Engineer: The site on O-succinylbenzoic acid--CoA ligase from Rhodococcus wratislaviensis mixes exposed strand edges, nonpolar patches and charges of both signs. How does an 85-residue minibinder satisfy them all?

The target sequence is MAYIDQDGWLFIVDRRTDMMLSGEVNIYPAEVEDVMRVNAAIDDIAVLGLPDDEWGQRVHAVVVPSSTVEAGDVLAREILSATARSLAKFKIPKTLEFHESLPYSPTGKLLRRVLRDELTH

The starting binder is QFVVRAHFPLPNPPPGPGPQPLTGKSLPKYFTKEQQEFIMYLFDDIEDLMDSFPDPENLSKAEQARVQAFVDRRVEEFYEEQRQQ

Modelled complex:
């Protein structure tokens, strides 16, 4: 959880700082990722907040598609439609894109900073 | 109890008194676009640092001080970058 005061002090009071700040709610990527990861069309997934003029951040999904399916707008629509069965509407990714892989450390940790940097250039 | 802080010069600070939650609505309302982008990267970096500790749920006082020092350094670097623009 994070707070801002009248003097410009930002306070971070929760060890988990990977929250997405979309509209008036805070959404954790793991909740969205865990729901979406059960879809057989998804080999790997990362969810993060990207800058958005309307929402502050929008929920964005980066999907590594299964080798058995073809990436594209049809698959993206199918994935988001299936996700809507298991998530509240405001948690469903507003945008989705396909990558061949996601950036991991040598120890297997997803490098969210690296992914964010790739997506904002 | 985990508490880390960073200071930002805000063009339109929140009304007082006392802190209010940071949300998708408050982030763009009070922070510049450059500050918003920095905060998103800062949060990613803090999460990475926390995961490097053996027990992230129970940081020692020394570990908490290391997180604060890390944040202080990133904020100082951010301000230095802003002055060069």
């Amino acid at each position: 959880m994070a707070y801002i005061d009248q003097d410009g002090w930002l306070f971070i009071v929760d060890r988990r700082t990977d929250m997405m700040l979309s509209g008036e709610v805070n959404i954790y990527p793991a909740e969205v990722e865990d729901v979406m990861r059960v879809n057989a069309a998804i080999d790997d997934i990362a969810v993060l907040g990207l800058p958005d003029d309307e929402w502050g951040q929008r929920v964005h999904a980066v999907v590594v598609p299964s080798s058995t399916v073809e990436a594209g707008d049809v698959l993206a629509r199918e994935i988001l439609s299936a996700t809507a069965r298991s998530l509240a509407k405001f948690k469903i990714p507003k945008t989705l894109e396909f990558h061949e892989s996601l950036p991991y450390s040598p120890t297997g940790k997803l490098l969210r900073r690296v992914l964010r940097d790739e997506l904002t250039h | 109890q985990f508490v880390v802080r960073a200071h930002f010069p805000l063009p339109n600070p929140p009304p007082g008194p006392g802190p209010q939650p940071l949300t998708g609505k408050s982030l763009p309302k009070y922070f510049t676009k450059e500050q918003q982008e920095f905060i998103m990267y800062l949060f990613d970096d803090i999460e990475d640092l926390m995961d490097s500790f053996p027990d992230p749920e129970n940081l020692s006082k020394a570990e908490q001080a290391r997180v604060q020092a890390f944040v202080d350094r990133r904020v100082e670097e951010f301000y230095e970058e802003q002055r060069q623009q």

Analyst: Its strand and the following loop pair with the target's backbone, while its second helix meets nonpolar and basic side chains. All structures and binding changes here are computed, not measured. Each trial is compared with the parent sequence, the best design so far.

Engineer: Would I39->F in the binder make predicted binding weaker or stronger?

Analyst: Weaker, the prediction says. I39, in the second helix, rests against target L10. With phenylalanine the complex cannot be modelled reliably, perhaps because the ring needs more room.

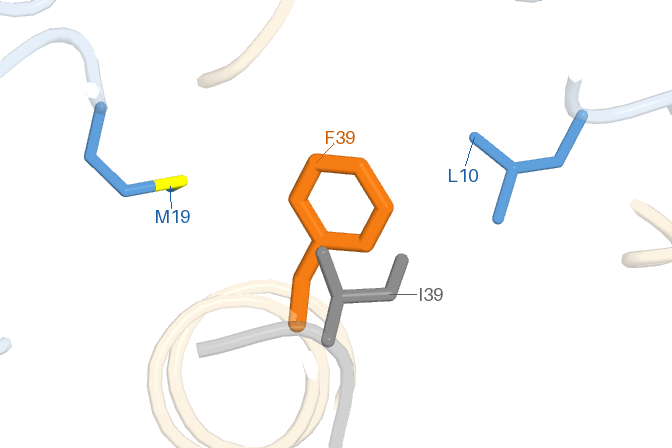
I39->F beside target L10 and M19, with the old side chain gray, the new one orange and target residues blue. In every panel, a dashed line is a polar contact in that particular model; the text counts only contacts that most of the models share.

Engineer: Q20->V/P28->K: keep or toss?

Analyst: Keep; predicted binding improves greatly, making this the parent sequence. Loop position 20 retains its backbone hydrogen bond with target I4, and valine may favor the extended shape this requires. In the first helix, P28 lay against target G56, whereas lysine hydrogen-bonds to the backbone of target D53 and E54, an acidic loop. Binder L22 also gains contacts with target I4, L10 and N26. Neither substitution can be credited separately.

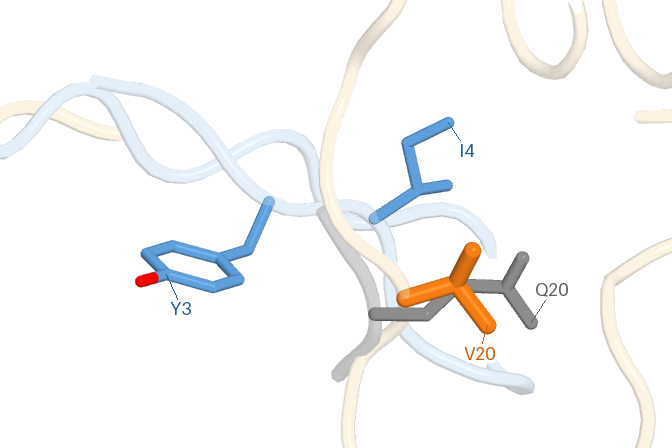
Q20->V beside target Y3 and I4.

Engineer: Explain what R5->N/F43->M does.

Analyst: It impairs predicted binding. Strand position 5 touches target W9 and F11 either way. In the second helix, methionine keeps F43's contact with target T17 but trades target L10 and I12 for M19.

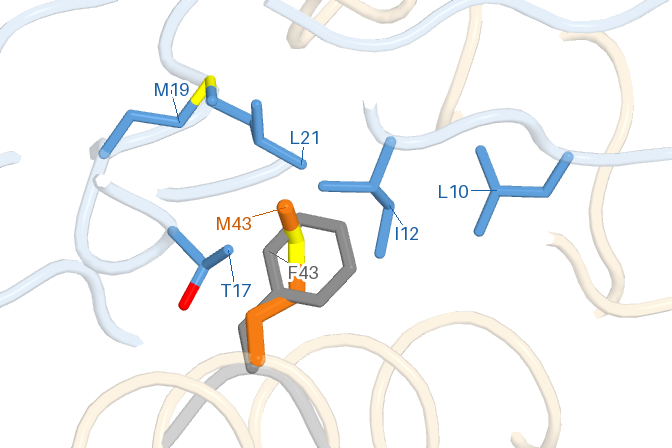
F43->M among target L10, I12, T17, M19 and L21.

Engineer: Would F43->M alone be a step backward?

Analyst: Yes, modelled binding worsens. The same contacts with target L10 and I12 disappear, suggesting that a flexible chain fills this nonpolar patch less well than a broad ring.

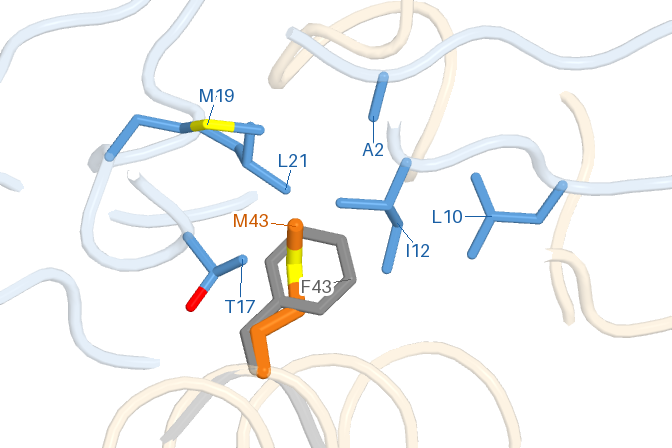
F43->M with target A2, L10, I12, T17, M19 and L21.

Engineer: Does L22->M reduce the binder's predicted hold?

Analyst: Yes, the predicted hold is greatly reduced. This loop leucine nestles among target A2, I4, L10 and L21, with backbone hydrogen bonds to A2 and N26. Methionine yields no dependable binding arrangement, so leucine's branched shape probably matters.

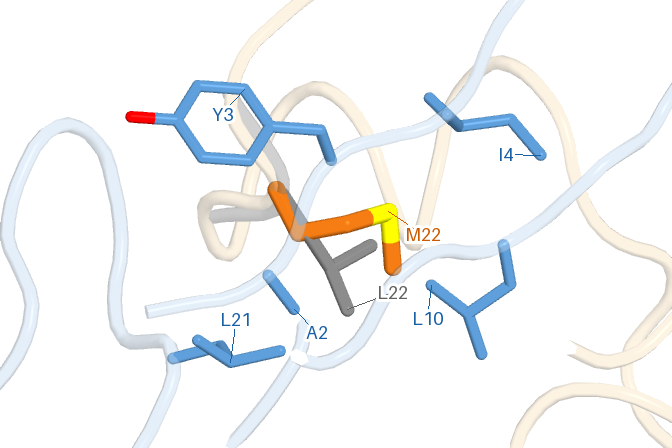
L22->M among target A2, Y3, I4, L10 and L21.

Engineer: Is modelled binding weaker or stronger with E37->V?

Analyst: Stronger, most likely, and the substitution carries forward. E37, in the second helix, has no lasting target contact, while valine reaches target P51. A small nonpolar group plausibly suits that proline ring better than a carboxylate.

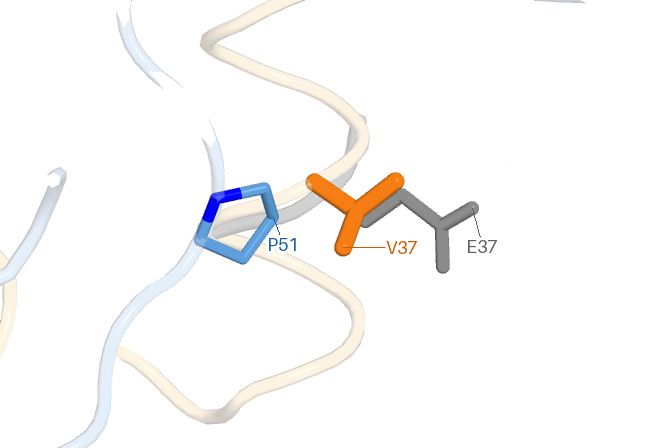
E37->V beside target P51.

Engineer: Do we keep or toss V20->Q/K28->P?

Analyst: Toss; computed binding falls sharply. The backbone bond to target I4 survives, but position 28 leaves target E54 for G56, and binder L22 loses target L10 and N26. This reversal supports the pair's value without separating its members.

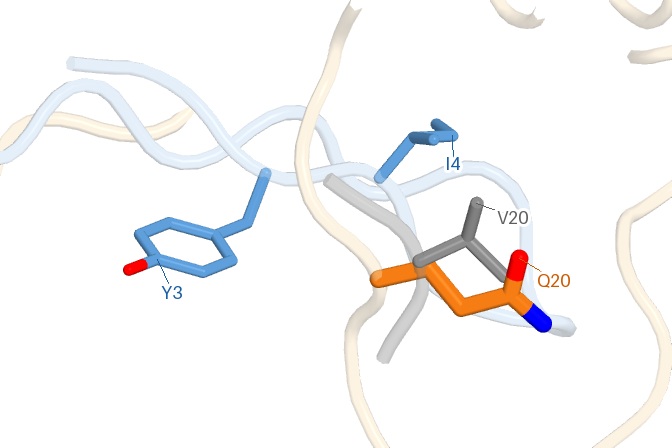
V20->Q beside target Y3 and I4.

Engineer: What does G16->H/V37->E/F43->M do?

Analyst: It severely impairs predicted binding. Loop position 16 only grazes target Q6 with either residue. Position 37 loses target P51, and position 43 loses target L10 and I12. Both losses echo earlier trials, but histidine's share is unknown.

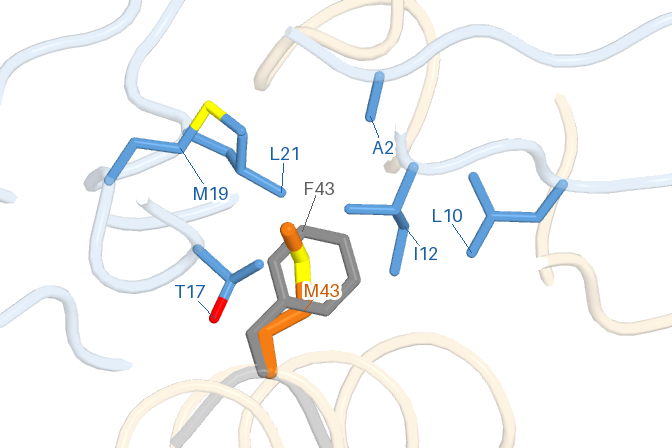
F43->M surrounded by target A2, L10, I12, T17, M19 and L21.

Engineer: Would R5->N/E47->S/E63->D set the binder back?

Analyst: No, it is a predicted step forward and becomes the parent sequence. E47, in the second helix, puts a negative charge near target D18. Serine removes it while keeping the backbone hydrogen bond to target T17. Position 5 retains its contacts, and position 63, in the third helix, has no steady ones. Relieved repulsion is a plausible cause, though not isolated.

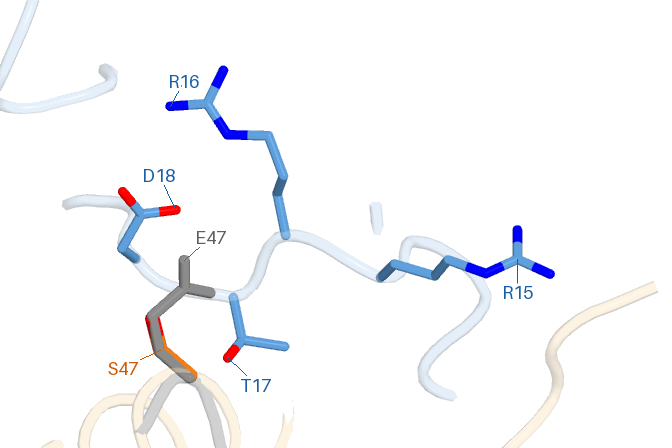
E47->S near target R15, R16, T17 and D18.

Engineer: Is G24->A/I46->A/D51->E expected to loosen the hold?

Analyst: Yes, the predicted hold is far weaker, with no trustworthy arrangement of the complex. In the parent sequence, G24 bonds backbone to backbone with target G23, I46 touches target T17, and D51 forms a salt bridge with target K109. Crowding at the glycine, lost nonpolar contact or altered bridge geometry could each contribute.

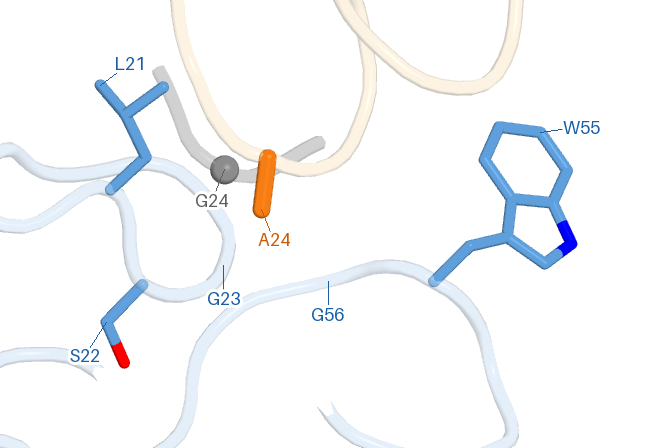
G24->A near target L21, S22, G23, W55 and G56.

Engineer: Is the V37->W variant predicted to bind more weakly or more strongly?

Analyst: More weakly, according to the prediction. Valine only brushes target P51 in this parent sequence, while tryptophan contacts both P51 and T120. The added contact doesn't explain the decline; the bulky ring may fit awkwardly.

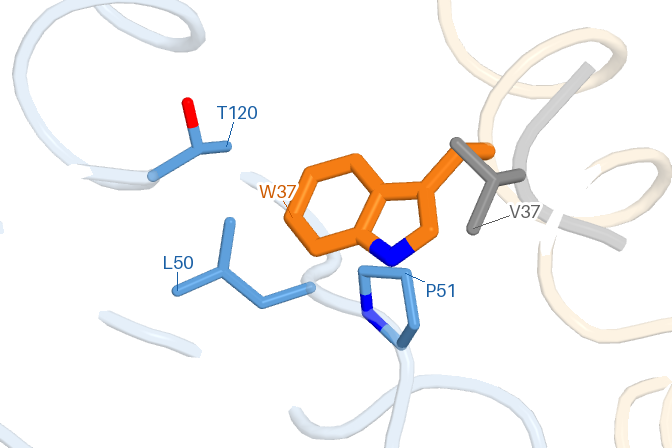
V37->W near target L50, P51 and T120.

Engineer: P17->K/T23->I/F43->L: keep or toss?

Analyst: Toss; modelled binding is much worse. Loop position 17 hardly meets target Q6 either way, and leucine preserves F43's contacts with target I12 and T17. At loop position 23, isoleucine lacks threonine's hydroxyl and loses the hydrogen bond to target G23's backbone. That may matter, but the blame cannot be divided.

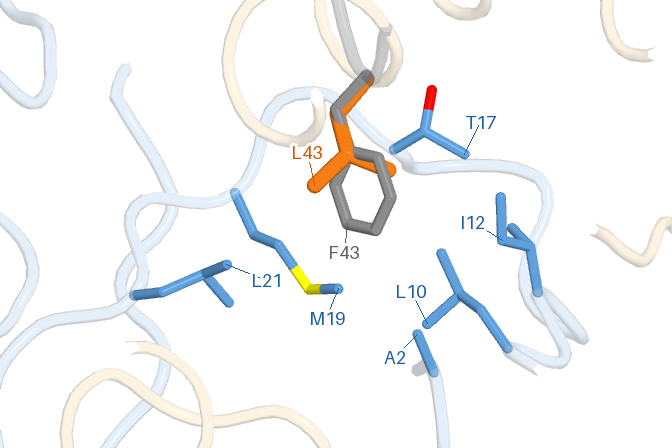
F43->L among target A2, L10, I12, T17, M19 and L21.

Engineer: Explain the effect of F43->I/R74->M.

Analyst: It greatly impairs predicted binding. Methionine removes a positive charge in the third helix near target R113, which ought to ease repulsion. However, isoleucine loses target I12 and the backbone bond to T17, only skimming the patch. Position 43 is the likelier cause, though both changed together.

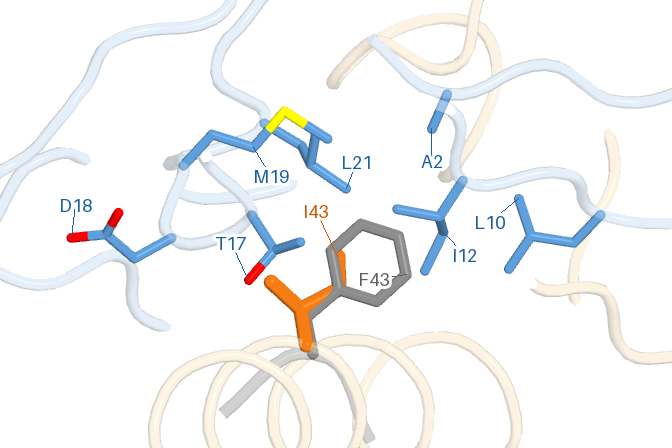
F43->I near target L10, I12, T17, D18, M19 and L21.

Engineer: Would N5->R be a step backward?

Analyst: No, in the prediction it is more like standing still, so N5 stays. Both residues lie against target W9 and F11. This suggests the earlier gain from R5->N/E47->S/E63->D owed little to position 5.

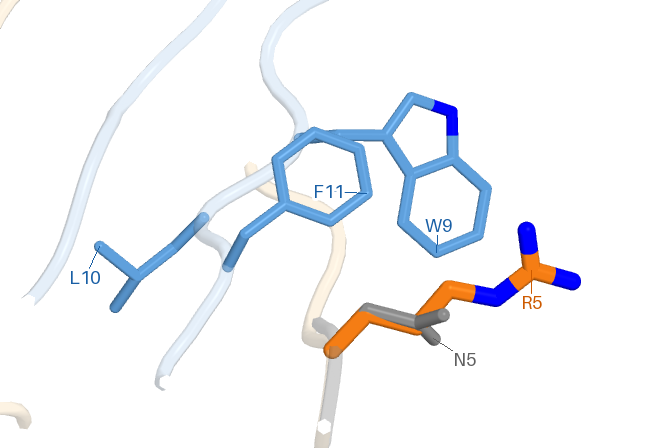
N5->R beside target W9, L10 and F11.

Engineer: Does P21->W/M40->A/S47->R reduce the modelled hold?

Analyst: Yes, the computed hold is reduced. Loop tryptophan adds target M1 and A2 to proline's contact with Y3. But alanine, in the second helix, loses M40's contact with target P51, and arginine brings positive charge near target R112. Either could offset the added surface.

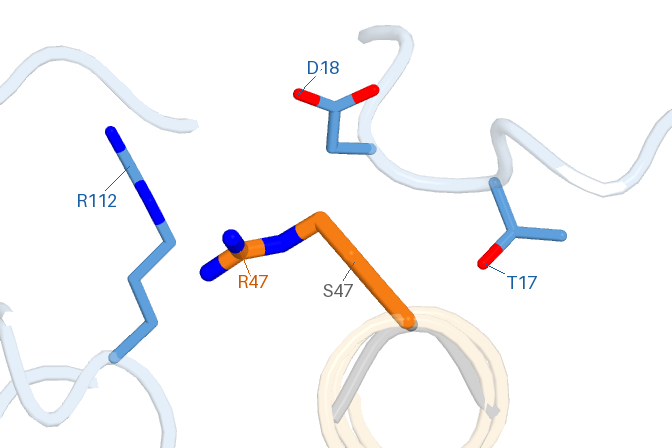
S47->R near target T17, D18 and R112.

Engineer: Is predicted binding weaker or stronger with A6->D/T23->S?

Analyst: Much weaker, most likely. Strand residue A6 pairs with target L10's backbone, and aspartate, generally a poor strand former, loses that bond. Serine keeps a hydroxyl yet loses T23's bond to target G23 and scarcely touches E24. Either substitution could be responsible.

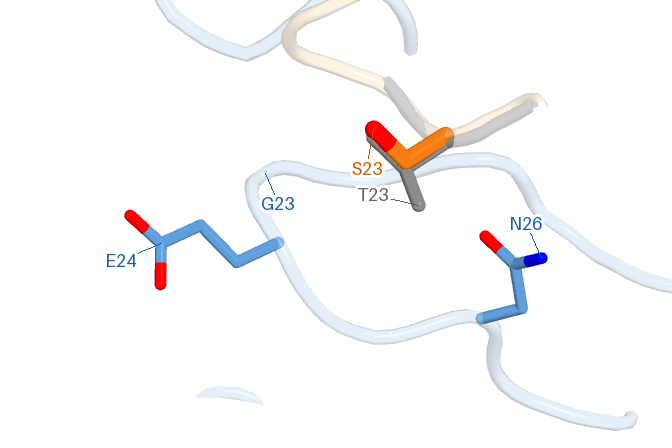
T23->S near target G23, E24 and N26.

Engineer: Do we keep or toss V20->Q/K28->S?

Analyst: Toss; predicted binding worsens. Position 20 still bonds to target I4, but serine loses lysine's hydrogen bonds to the backbone of target D53 and E54, presumably being too short. Valine's own contribution remains unresolved.

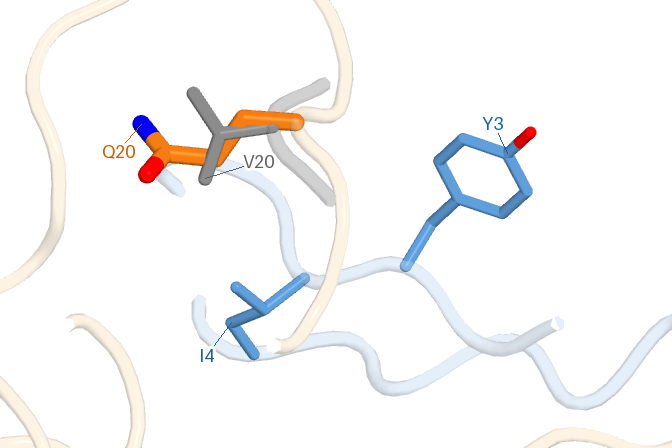
V20->Q next to target Y3 and I4.

Engineer: Which design comes out best overall?

Analyst: The one carrying R5->N/Q20->V/P28->K/E37->V/E47->S/E63->D. Its interface is modelled with confidence, and its predicted binding is far better than the starting binder's.

Its sequence is QFVVNAHFPLPNPPPGPGPVPLTGKSLKKYFTKEQQVFIMYLFDDISDLMDSFPDPENLSKADQARVQAFVDRRVEEFYEEQRQQ

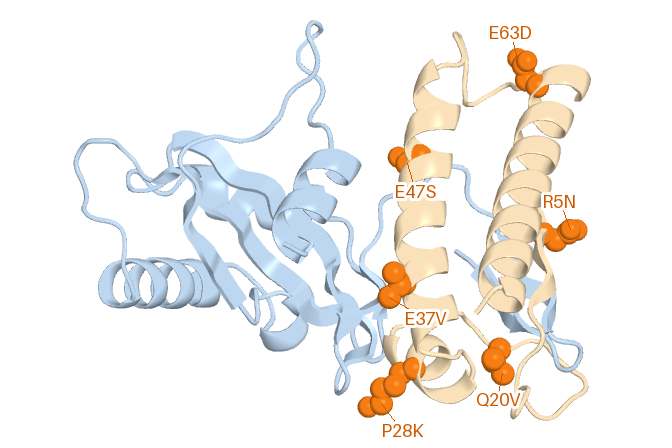
The whole final complex, with the target pale blue, the binder pale orange and side chains that differ from the start as orange spheres.

Engineer: What does this target want from a binder?

Analyst: The predictions favor backbone pairing through binder V4, A6, F8, V20, L22 and G24, with leucine at 22 and phenylalanine at 43 covering nonpolar target surface. They favor isoleucine over phenylalanine at 39 and a small nonpolar residue at 37, while position 5 accepts asparagine or arginine.

From combined substitutions, they more tentatively favor V20 together with K28, whose long side chain reaches the target's acidic loop, along with threonine at 23 and a small neutral residue at 47, near both target D18 and R112. Binder K25, K33, D44, D45, D48 and D51 form modelled salt bridges with target E24, D53, R116, R113 and, for the last two, K109.

They argue against methionine at 22 or 43, bulky rings at 37 or 39, and, less certainly, charge at 47 or substitutions that disturb backbone pairing.